Engineer: A glutamate on one helix of our target sits right against the binder's CDR2 loop. The target is a bacterial addiction module antidote protein of the HigA family, and the binder is a nanobody.

Target sequence: MWRTTMVTKTNAYPDVAIHPGEYLTEEIEARGISQKELARRMGRPLNAINEIINGKKSITAETALQLEEVMPEIPARFWLNLETDYQLTRALINKSTKAA

Starting nanobody: QVQLQESGGGLVQPGGSLRLSCAASGFTFSDYAMSWVRQAPGEGREWVSYIFPRSGLTYYADSVKGRFTIARDNVKNTLYLLMDSLKSDDTAVYYCAREARYGYSGGYLSNLDVWGQGTQVTVSS

Folding the sequences together gives this model.
Amino acid sequence: MWRTTMVTKTNAYPDVAIHPGEYLTEEIEARGISQKELARRMGRPLNAINEIINGKKSITAETALQLEEVMPEIPARFWLNLETDYQLTRALINKSTKAA
Amino acid sequence: QVQLQESGGGLVQPGGSLRLSCAASGFTFSDYAMSWVRQAPGEGREWVSYIFPRSGLTYYADSVKGRFTIARDNVKNTLYLLMDSLKSDDTAVYYCAREARYGYSGGYLSNLDVWGQGTQVTVSS
């Protein structure tokens, strides 16, 4: 069991939900790409990118594919898996705090 | 050869402090997020802390928040865990682990692709 006693099992990070936007910020900063330039390369409005980075907007399959086009070494599935883990972890944390 | 080597474990009294180190070699350390994971006797592995590659953002399990500090030195290729206010519940083997950069297998710990051999921390009561 990788989780605390608050959640009955898992091999996840049970006490923190890390939004995919944190990973996206890390990648574009390492590459010297601004959010504005990323939006331009993806064909998306800047505010959509801002919302993803700030955790206000989830990563869809369409967004994941667009990210892969800009950063081909990062598979679209990576972004979708991060989103899935974020949503699942949030749900597990909420379930545990409500049950307490 | 990709390697992680932990050190700094030992026997400590409750309320004491220890600093764990993890020396990384054979890969570009600054490209990888890193975790500390612990395993108490007879228990499963418990994630402890996580640090991003370059931004230095850190995350902690609730059981250690406020007492443990993860840090990294990308010049020395070394990961640290500073443990304060230690309690008997902290007794475990502590592992340094590297997160696979873009691989994903459906679970956070299964994304940890390189592990050290671990260092024993014992908090005697």

Analyst: That glutamate is E26, numbering sequentially along each chain, with no antibody scheme for the nanobody. CDR2 also covers target V16, I18, E22 and Y23, while CDR3 reaches Y13, E27, I74, N81 and D85. All structures and binding effects here are computed predictions, not measurements. Each round mutates the parent, meaning the best design so far.

Engineer: Start with G103S in CDR3, where the glycine has no stable contact with the target. Is this version predicted to be a better binder than the parent?

Analyst: Yes, it is, and G103S is carried forward. The serine only grazes target F78, so contacts hardly explain the gain. It may help by making the loop less flexible.

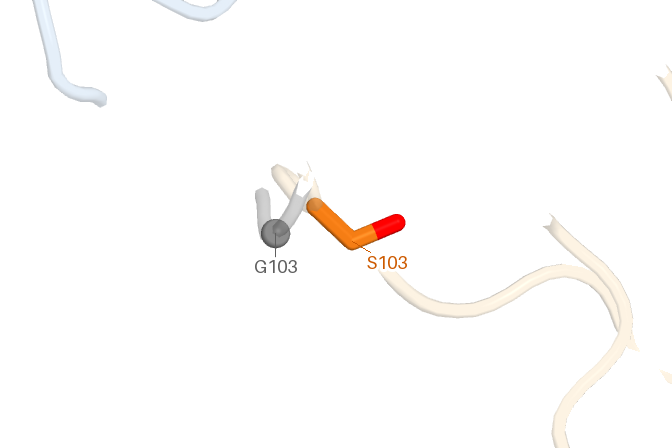
G103S in close-up, with the old residue gray and the new one orange; target residues, otherwise blue, are too distant to appear. Dashes in these pictures mark polar contacts in a single prediction; some don't hold up in repeat predictions, and the text doesn't count them.

Engineer: In CDR2, F52 rests against target I18, E22, Y23 and E26. Gain, loss or no change from F52E?

Analyst: A large predicted loss, so F52 stays. No reliable pose emerges from which to read new contacts. The likely problem is trading a hydrophobic ring for a negative charge beside the target's glutamates.

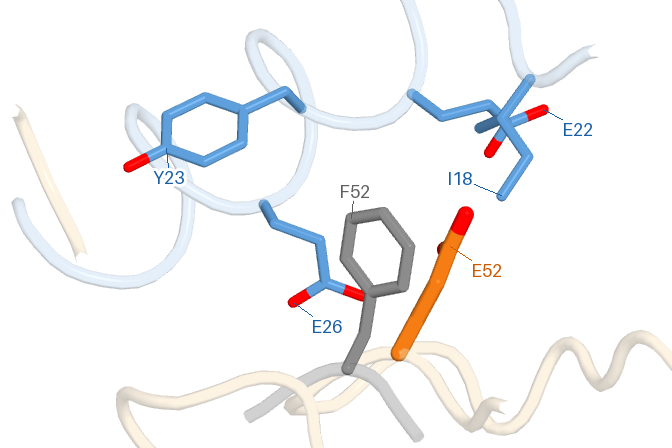
F52E with target I18, E22, Y23 and E26.

Engineer: In this parent, Y108 of CDR3 lies against target P14 and I18. Is Y108N an improvement?

Analyst: No, predicted binding is on par, and the tyrosine stays. The asparagine just brushes target K9 and T10. The contacts don't explain why losing the ring costs so little, though perhaps tyrosine fits only loosely here.

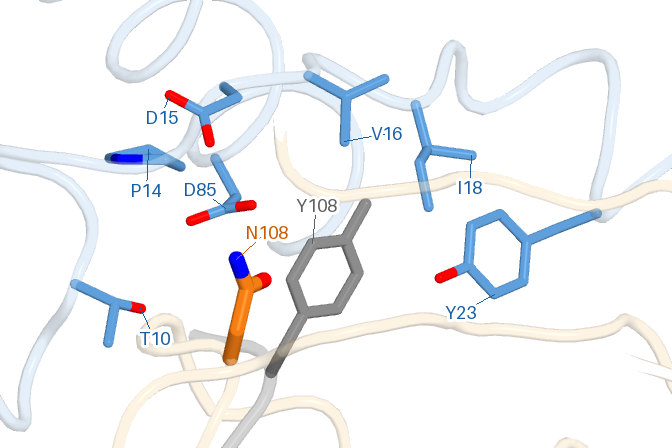
Y108N with target residues including T10, P14 and I18.

Engineer: P53 in CDR2 leans on target E26. Up, down or flat: how does P53H affect binding?

Analyst: Down in the prediction, so the parent keeps P53. Histidine makes only glancing contact with E26. It probably gives up the proline's close fit without adding an interaction to compensate.

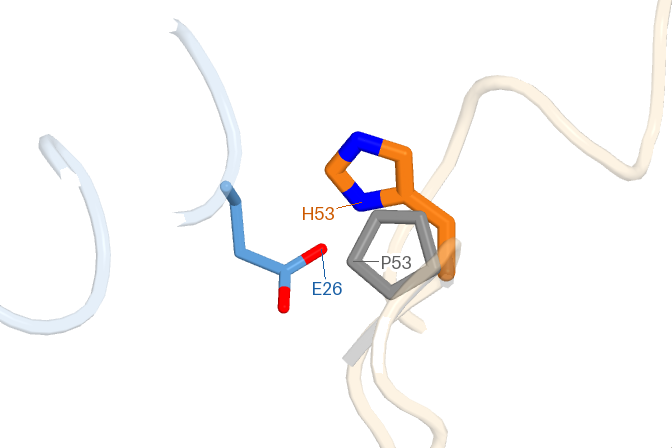
P53H beside target E26.

Engineer: Say we put F52L into the binder, replacing the ring that meets target I18, E22, Y23 and E26. Gain, loss or no real change?

Analyst: A large loss in modelled binding, and the parent stands. Leucine keeps target E22 and Y23 but loses I18 and E26, and the binder shifts. Being hydrophobic seems insufficient: spanning this patch may take the flat face of a phenyl ring.

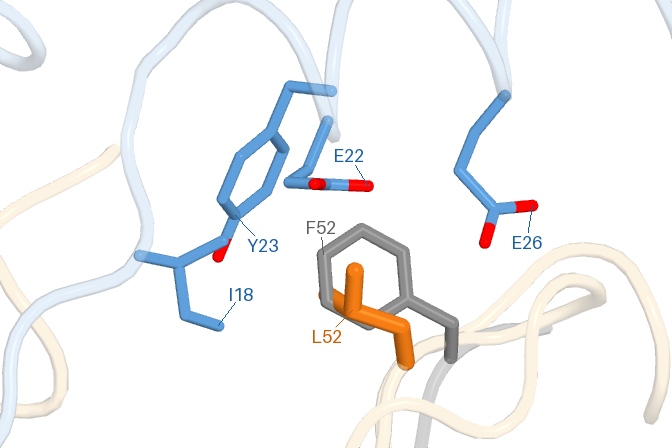
F52L with target I18, E22, Y23 and E26.

Engineer: Y108W enlarges the CDR3 ring that contacts target P14 and I18. Does that make a better binder than the parent?

Analyst: Yes, it is predicted to bind better, so Y108W joins G103S. The tryptophan lies against target Y13 and P14, and its backbone hydrogen-bonds to that of target N11. The backbone of binder G107 also bonds to N11, while binder Y50 loses its hydrogen bond to target Y23. The broader nonpolar surface plausibly seats CDR3 against this stretch of the target.

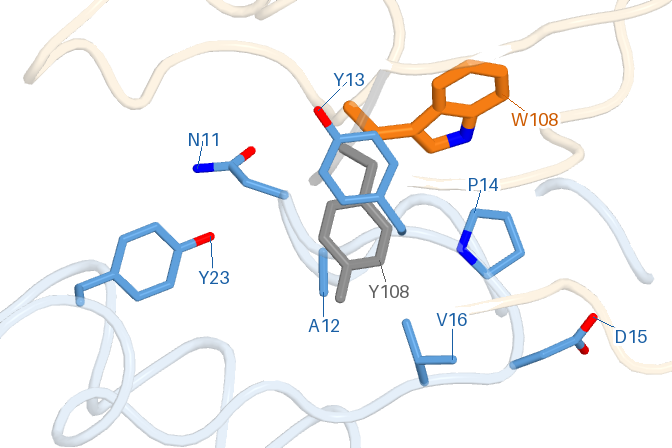
Y108W with target residues including N11, Y13 and P14.

Engineer: Now W108D, which removes that ring from target Y13 and P14, next to the backbone bond with N11. Gain, loss or no change?

Analyst: A large computed loss, so W108 remains. Aspartate touches target A12 instead, the pose moves, and binder positions 107 and 108 both lose their bonds to N11. A short, charged side chain probably cannot replace the nonpolar contact, and it is costly to shield from water.

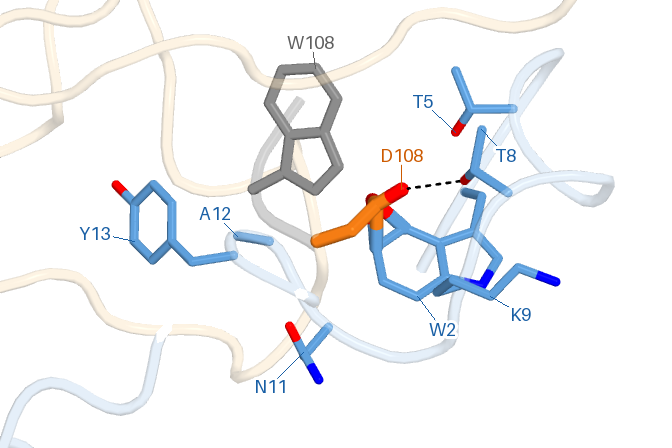
W108D with target residues including N11, A12 and Y13.

Engineer: Y59 in CDR2 covers V16 and I18 on a target loop. Does Y59S improve on the parent?

Analyst: No, the prediction is a long step backward, and Y59 stays. Serine reaches V16 but not I18. Binder E99 gains a hydrogen bond to target Y23, but binder D62 and G107 lose contacts with target D15 and N11, respectively. The loop's branched hydrophobic side chains appear to need a broad cover.

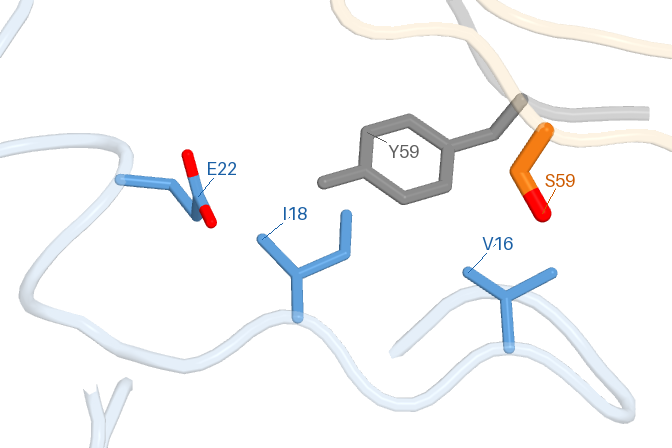
Y59S with target V16, I18 and E22.

Engineer: R54 in CDR2 touches target A30 and hydrogen-bonds to target E26 through its backbone. Is binding up, down or flat with R54S?

Analyst: Flat, as modelled, so R54 is retained. Serine preserves those contacts and adds a hydrogen bond to E26, while binder G107 loses its bond to target N11. This suggests that the backbone matters more here than the arginine's length or charge.

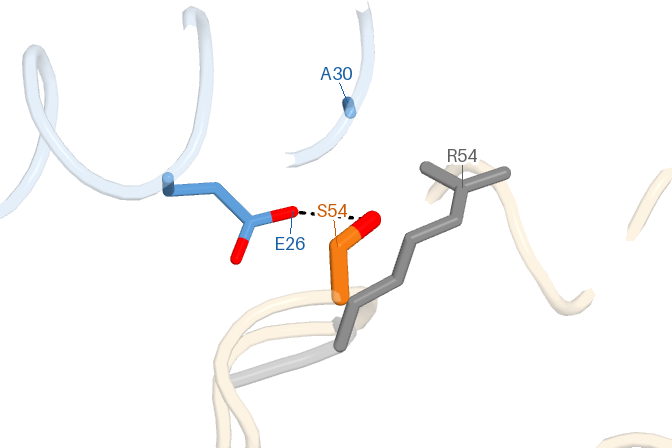
R54S with target E26 and A30.

Engineer: Suppose we introduce G107R in CDR3, where the glycine backbone bonds to target N11. Gain, loss or no real change?

Analyst: No real change is predicted, and the glycine stays. Arginine only skims target A12 and D85. The pose shifts: binder W108 picks up target V16 and I18, and binder Y50 bonds to target Y23, but binder W47, Y50 and E99 all lose target Y13. Those changes may roughly cancel.

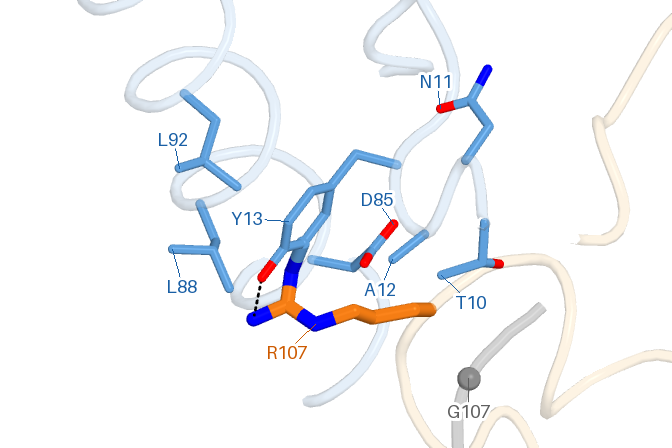
G107R with target residues including N11, A12, Y13 and D85.

Engineer: Y59D puts an acid in place of the CDR2 ring over target V16 and I18. Is that a better binder than the parent?

Analyst: No, it is predicted to be far poorer and is dropped. Aspartate scarcely reaches V16, and the binder moves. Its F52 loses target I18 and its W47 and Y50 lose target Y13, although its E99 bonds to target Y23. As with serine, a small polar group seems a poor partner for this hydrophobic patch.

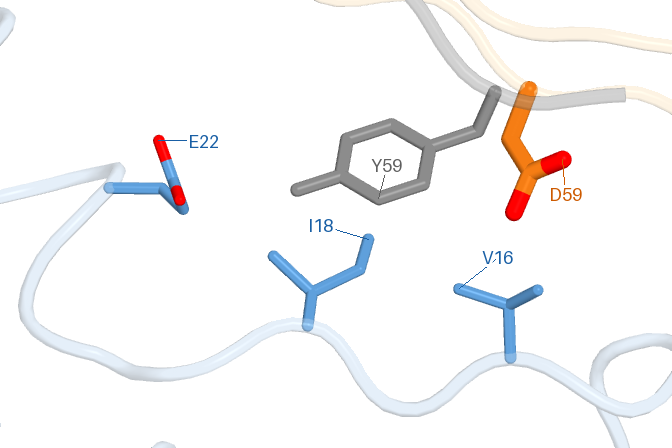
Y59D with target V16, I18 and E22.

Engineer: Back to binder W108, with its ring on target Y13 and P14 and its backbone bonded to N11. Gain, loss or no change from W108S?

Analyst: A large loss in expected binding, so the parent is unchanged. Serine still touches Y13, but the P14 contact and backbone bond disappear. Since serine is neutral, lost nonpolar bulk is a likelier common cause than charge for this result and the aspartate one.

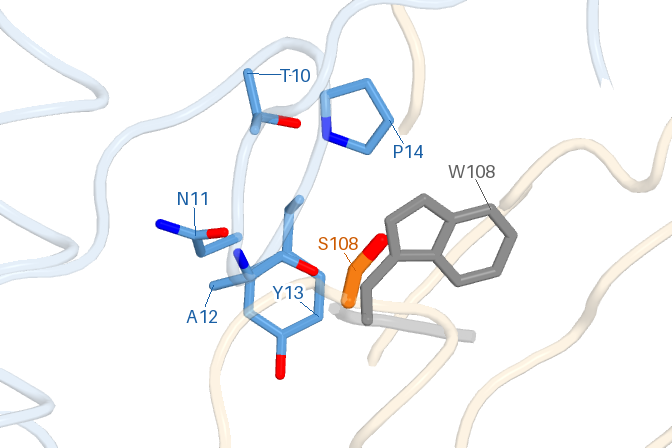
W108S with target residues including N11, Y13 and P14.

Engineer: P53K replaces the CDR2 proline resting on target E26. Is it an improvement?

Analyst: No, it is computed to be on par, and proline stays. Lysine keeps the E26 contact, adds a backbone hydrogen bond to it, and forms a salt bridge with target E27. Binder Y104, G106 and N111 gain bonds to target N11 as binder W108 loses its own. Unlike histidine, lysine may add just enough to make up for the proline.

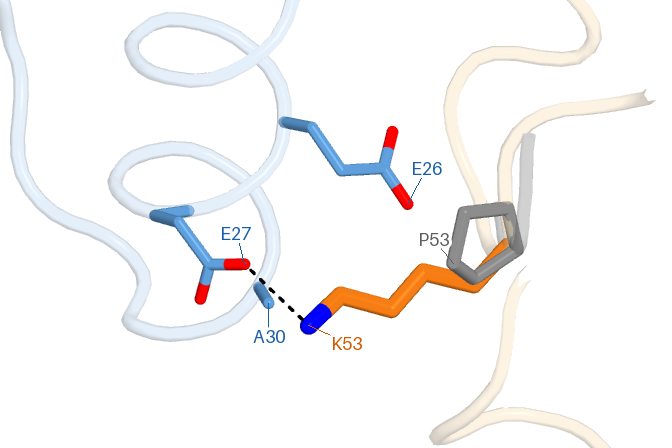
P53K with target E26, E27 and A30.

Engineer: Y104 in CDR3 contacts target N11, F78, N81, L82 and D85, with a hydrogen bond to D85. Up, down or flat for Y104W?

Analyst: Flat in the prediction, so it isn't adopted. Tryptophan keeps all of those except N11 and adds a backbone bond to N81. In the shifted pose, binder E46 forms a salt bridge with target K9 and binder Y50 bonds to target Y23, while contacts with target Y13 and N11 are lost. The larger ring apparently rearranges the interface for no net benefit.

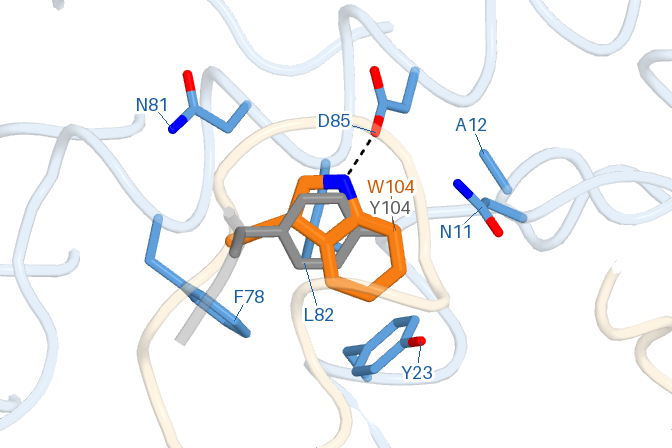
Y104W with target residues including F78, N81, L82 and D85.

Engineer: Say we make W108L, at the CDR3 residue that meets target Y13 and P14 and bonds to the N11 backbone. Gain, loss or no real change?

Analyst: No real change in predicted binding, and W108 stays. Leucine holds P14 and makes a backbone bond with target A12 instead. The binder shifts, its Y50 and E99 bonding to target Y23 as they and its W47 leave Y13. A sizeable hydrophobic side chain seems able to serve here without being aromatic.

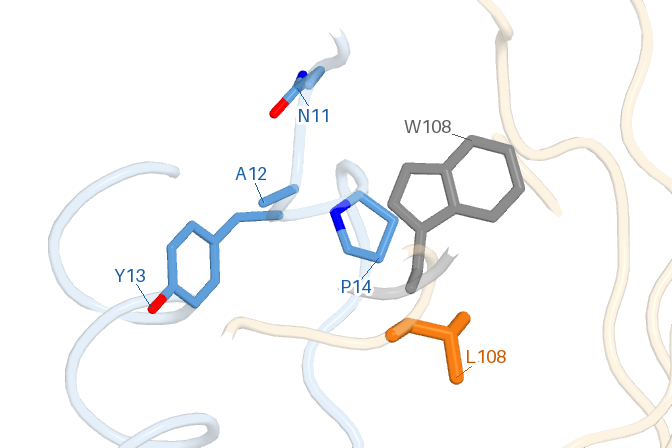
W108L with target N11, A12, Y13 and P14.

Engineer: S55 in CDR2 hydrogen-bonds to target E26 through both backbone and side chain. Is the S55D version a better binder?

Analyst: No, it is modelled as a poorer one, so serine remains. Aspartate has no lasting target contact. Binder R54 trades its backbone bond to E26 for a salt bridge, and binder L57 loses target E22, among other changes. The likely cause is that a hydroxyl can donate a hydrogen bond to E26, whereas a carboxylate repels it.

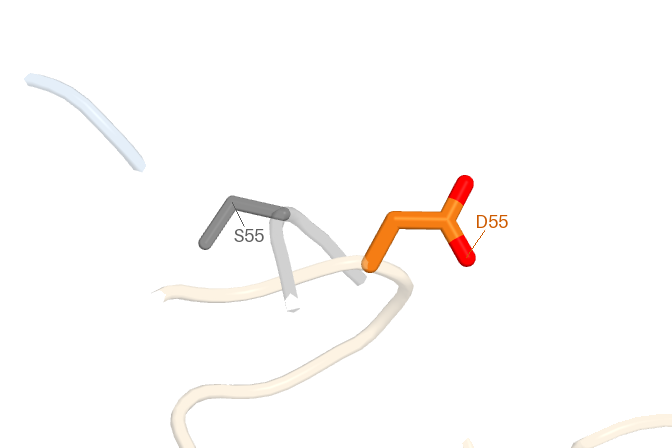
S55D with the old binder overlaid on the new pose, and no target residue near enough to draw.

Engineer: F52W enlarges the CDR2 ring lying across target I18, E22, Y23 and E26. Is that an improvement on the parent?

Analyst: No, a predicted step backward, and F52 is kept. Tryptophan touches the same residues and hydrogen-bonds to E22. Binder Y59 also bonds to E22 and binder E46 meets target R3, while binder L57 loses E22. These contacts don't readily explain the loss, though the bigger ring may crowd the site.

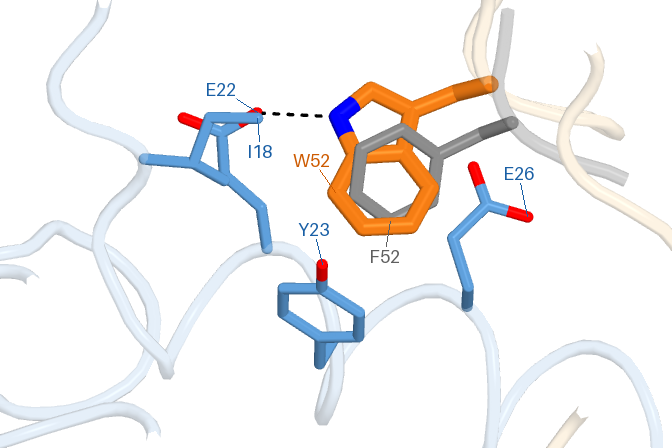
F52W with target I18, E22, Y23 and E26.

Engineer: Y104L replaces the CDR3 tyrosine that touches target N11, F78, N81 and L82 and hydrogen-bonds to D85. Gain, loss or no change?

Analyst: A predicted gain, and Y104L is carried forward. Leucine settles against R77 and F78 on a target helix, giving up the other contacts. A compact hydrophobic group may fit there better than either aromatic ring, and the bond to D85 may be worth little when water can replace it.

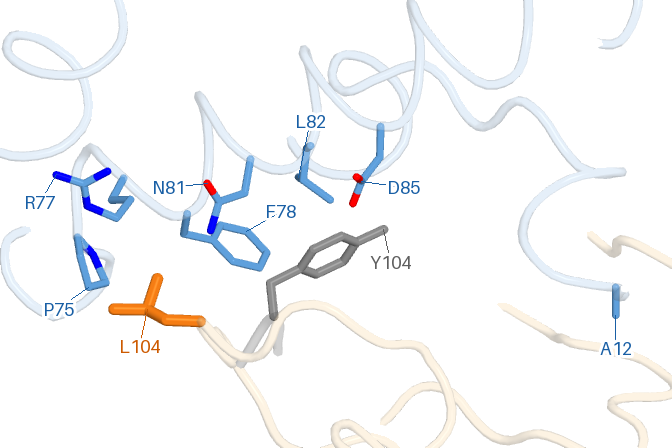
Y104L with target residues including R77, F78, N81 and D85.

Engineer: Which design ranks best overall?

Analyst: The one carrying G103S, Y108W and Y104L. It is predicted to bind far better than the start, and its interface is modelled with confidence.

Its sequence: QVQLQESGGGLVQPGGSLRLSCAASGFTFSDYAMSWVRQAPGEGREWVSYIFPRSGLTYYADSVKGRFTIARDNVKNTLYLLMDSLKSDDTAVYYCAREARYSLSGGWLSNLDVWGQGTQVTVSS

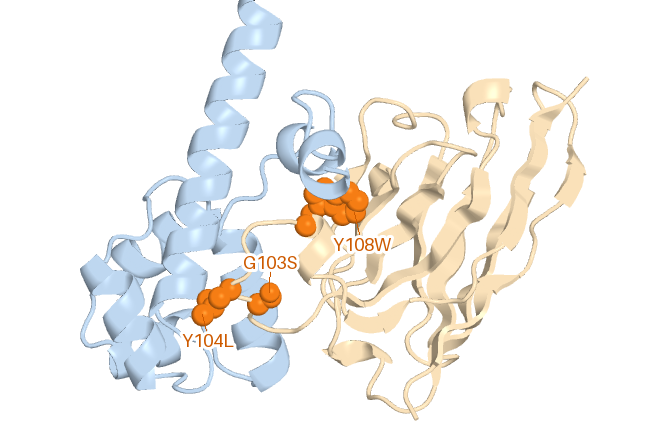
The whole final complex, with the target pale blue, the binder pale orange and the side chains from G103S, Y104L and Y108W as orange spheres.

Engineer: So what does this target want from a binder?

Analyst: In CDR2, the predictions favor phenylalanine at 52, across target I18, E22, Y23 and E26, and tyrosine at 59, over target V16 and I18. They also favor hydrogen-bond donors for target E26, supplied by binder S55 and the backbone at 54. Position 54 accepts arginine or serine, and 53 accepts proline or lysine.

In CDR3, they favor serine over glycine at 103, leucine at 104 against target R77 and F78, and tryptophan or leucine at 108 near target Y13 and P14. In the final model, binder R101 and Y102 also engage target E27, and binder E99 bonds to target Y13, though no round tests those binder positions.

The predictions argue against acids at binder positions 52, 55, 59 and 108, serine at 59 or 108, histidine at 53, and leucine or tryptophan at 52. They appear to reward well-fitted hydrophobic side chains more than extra polar contacts.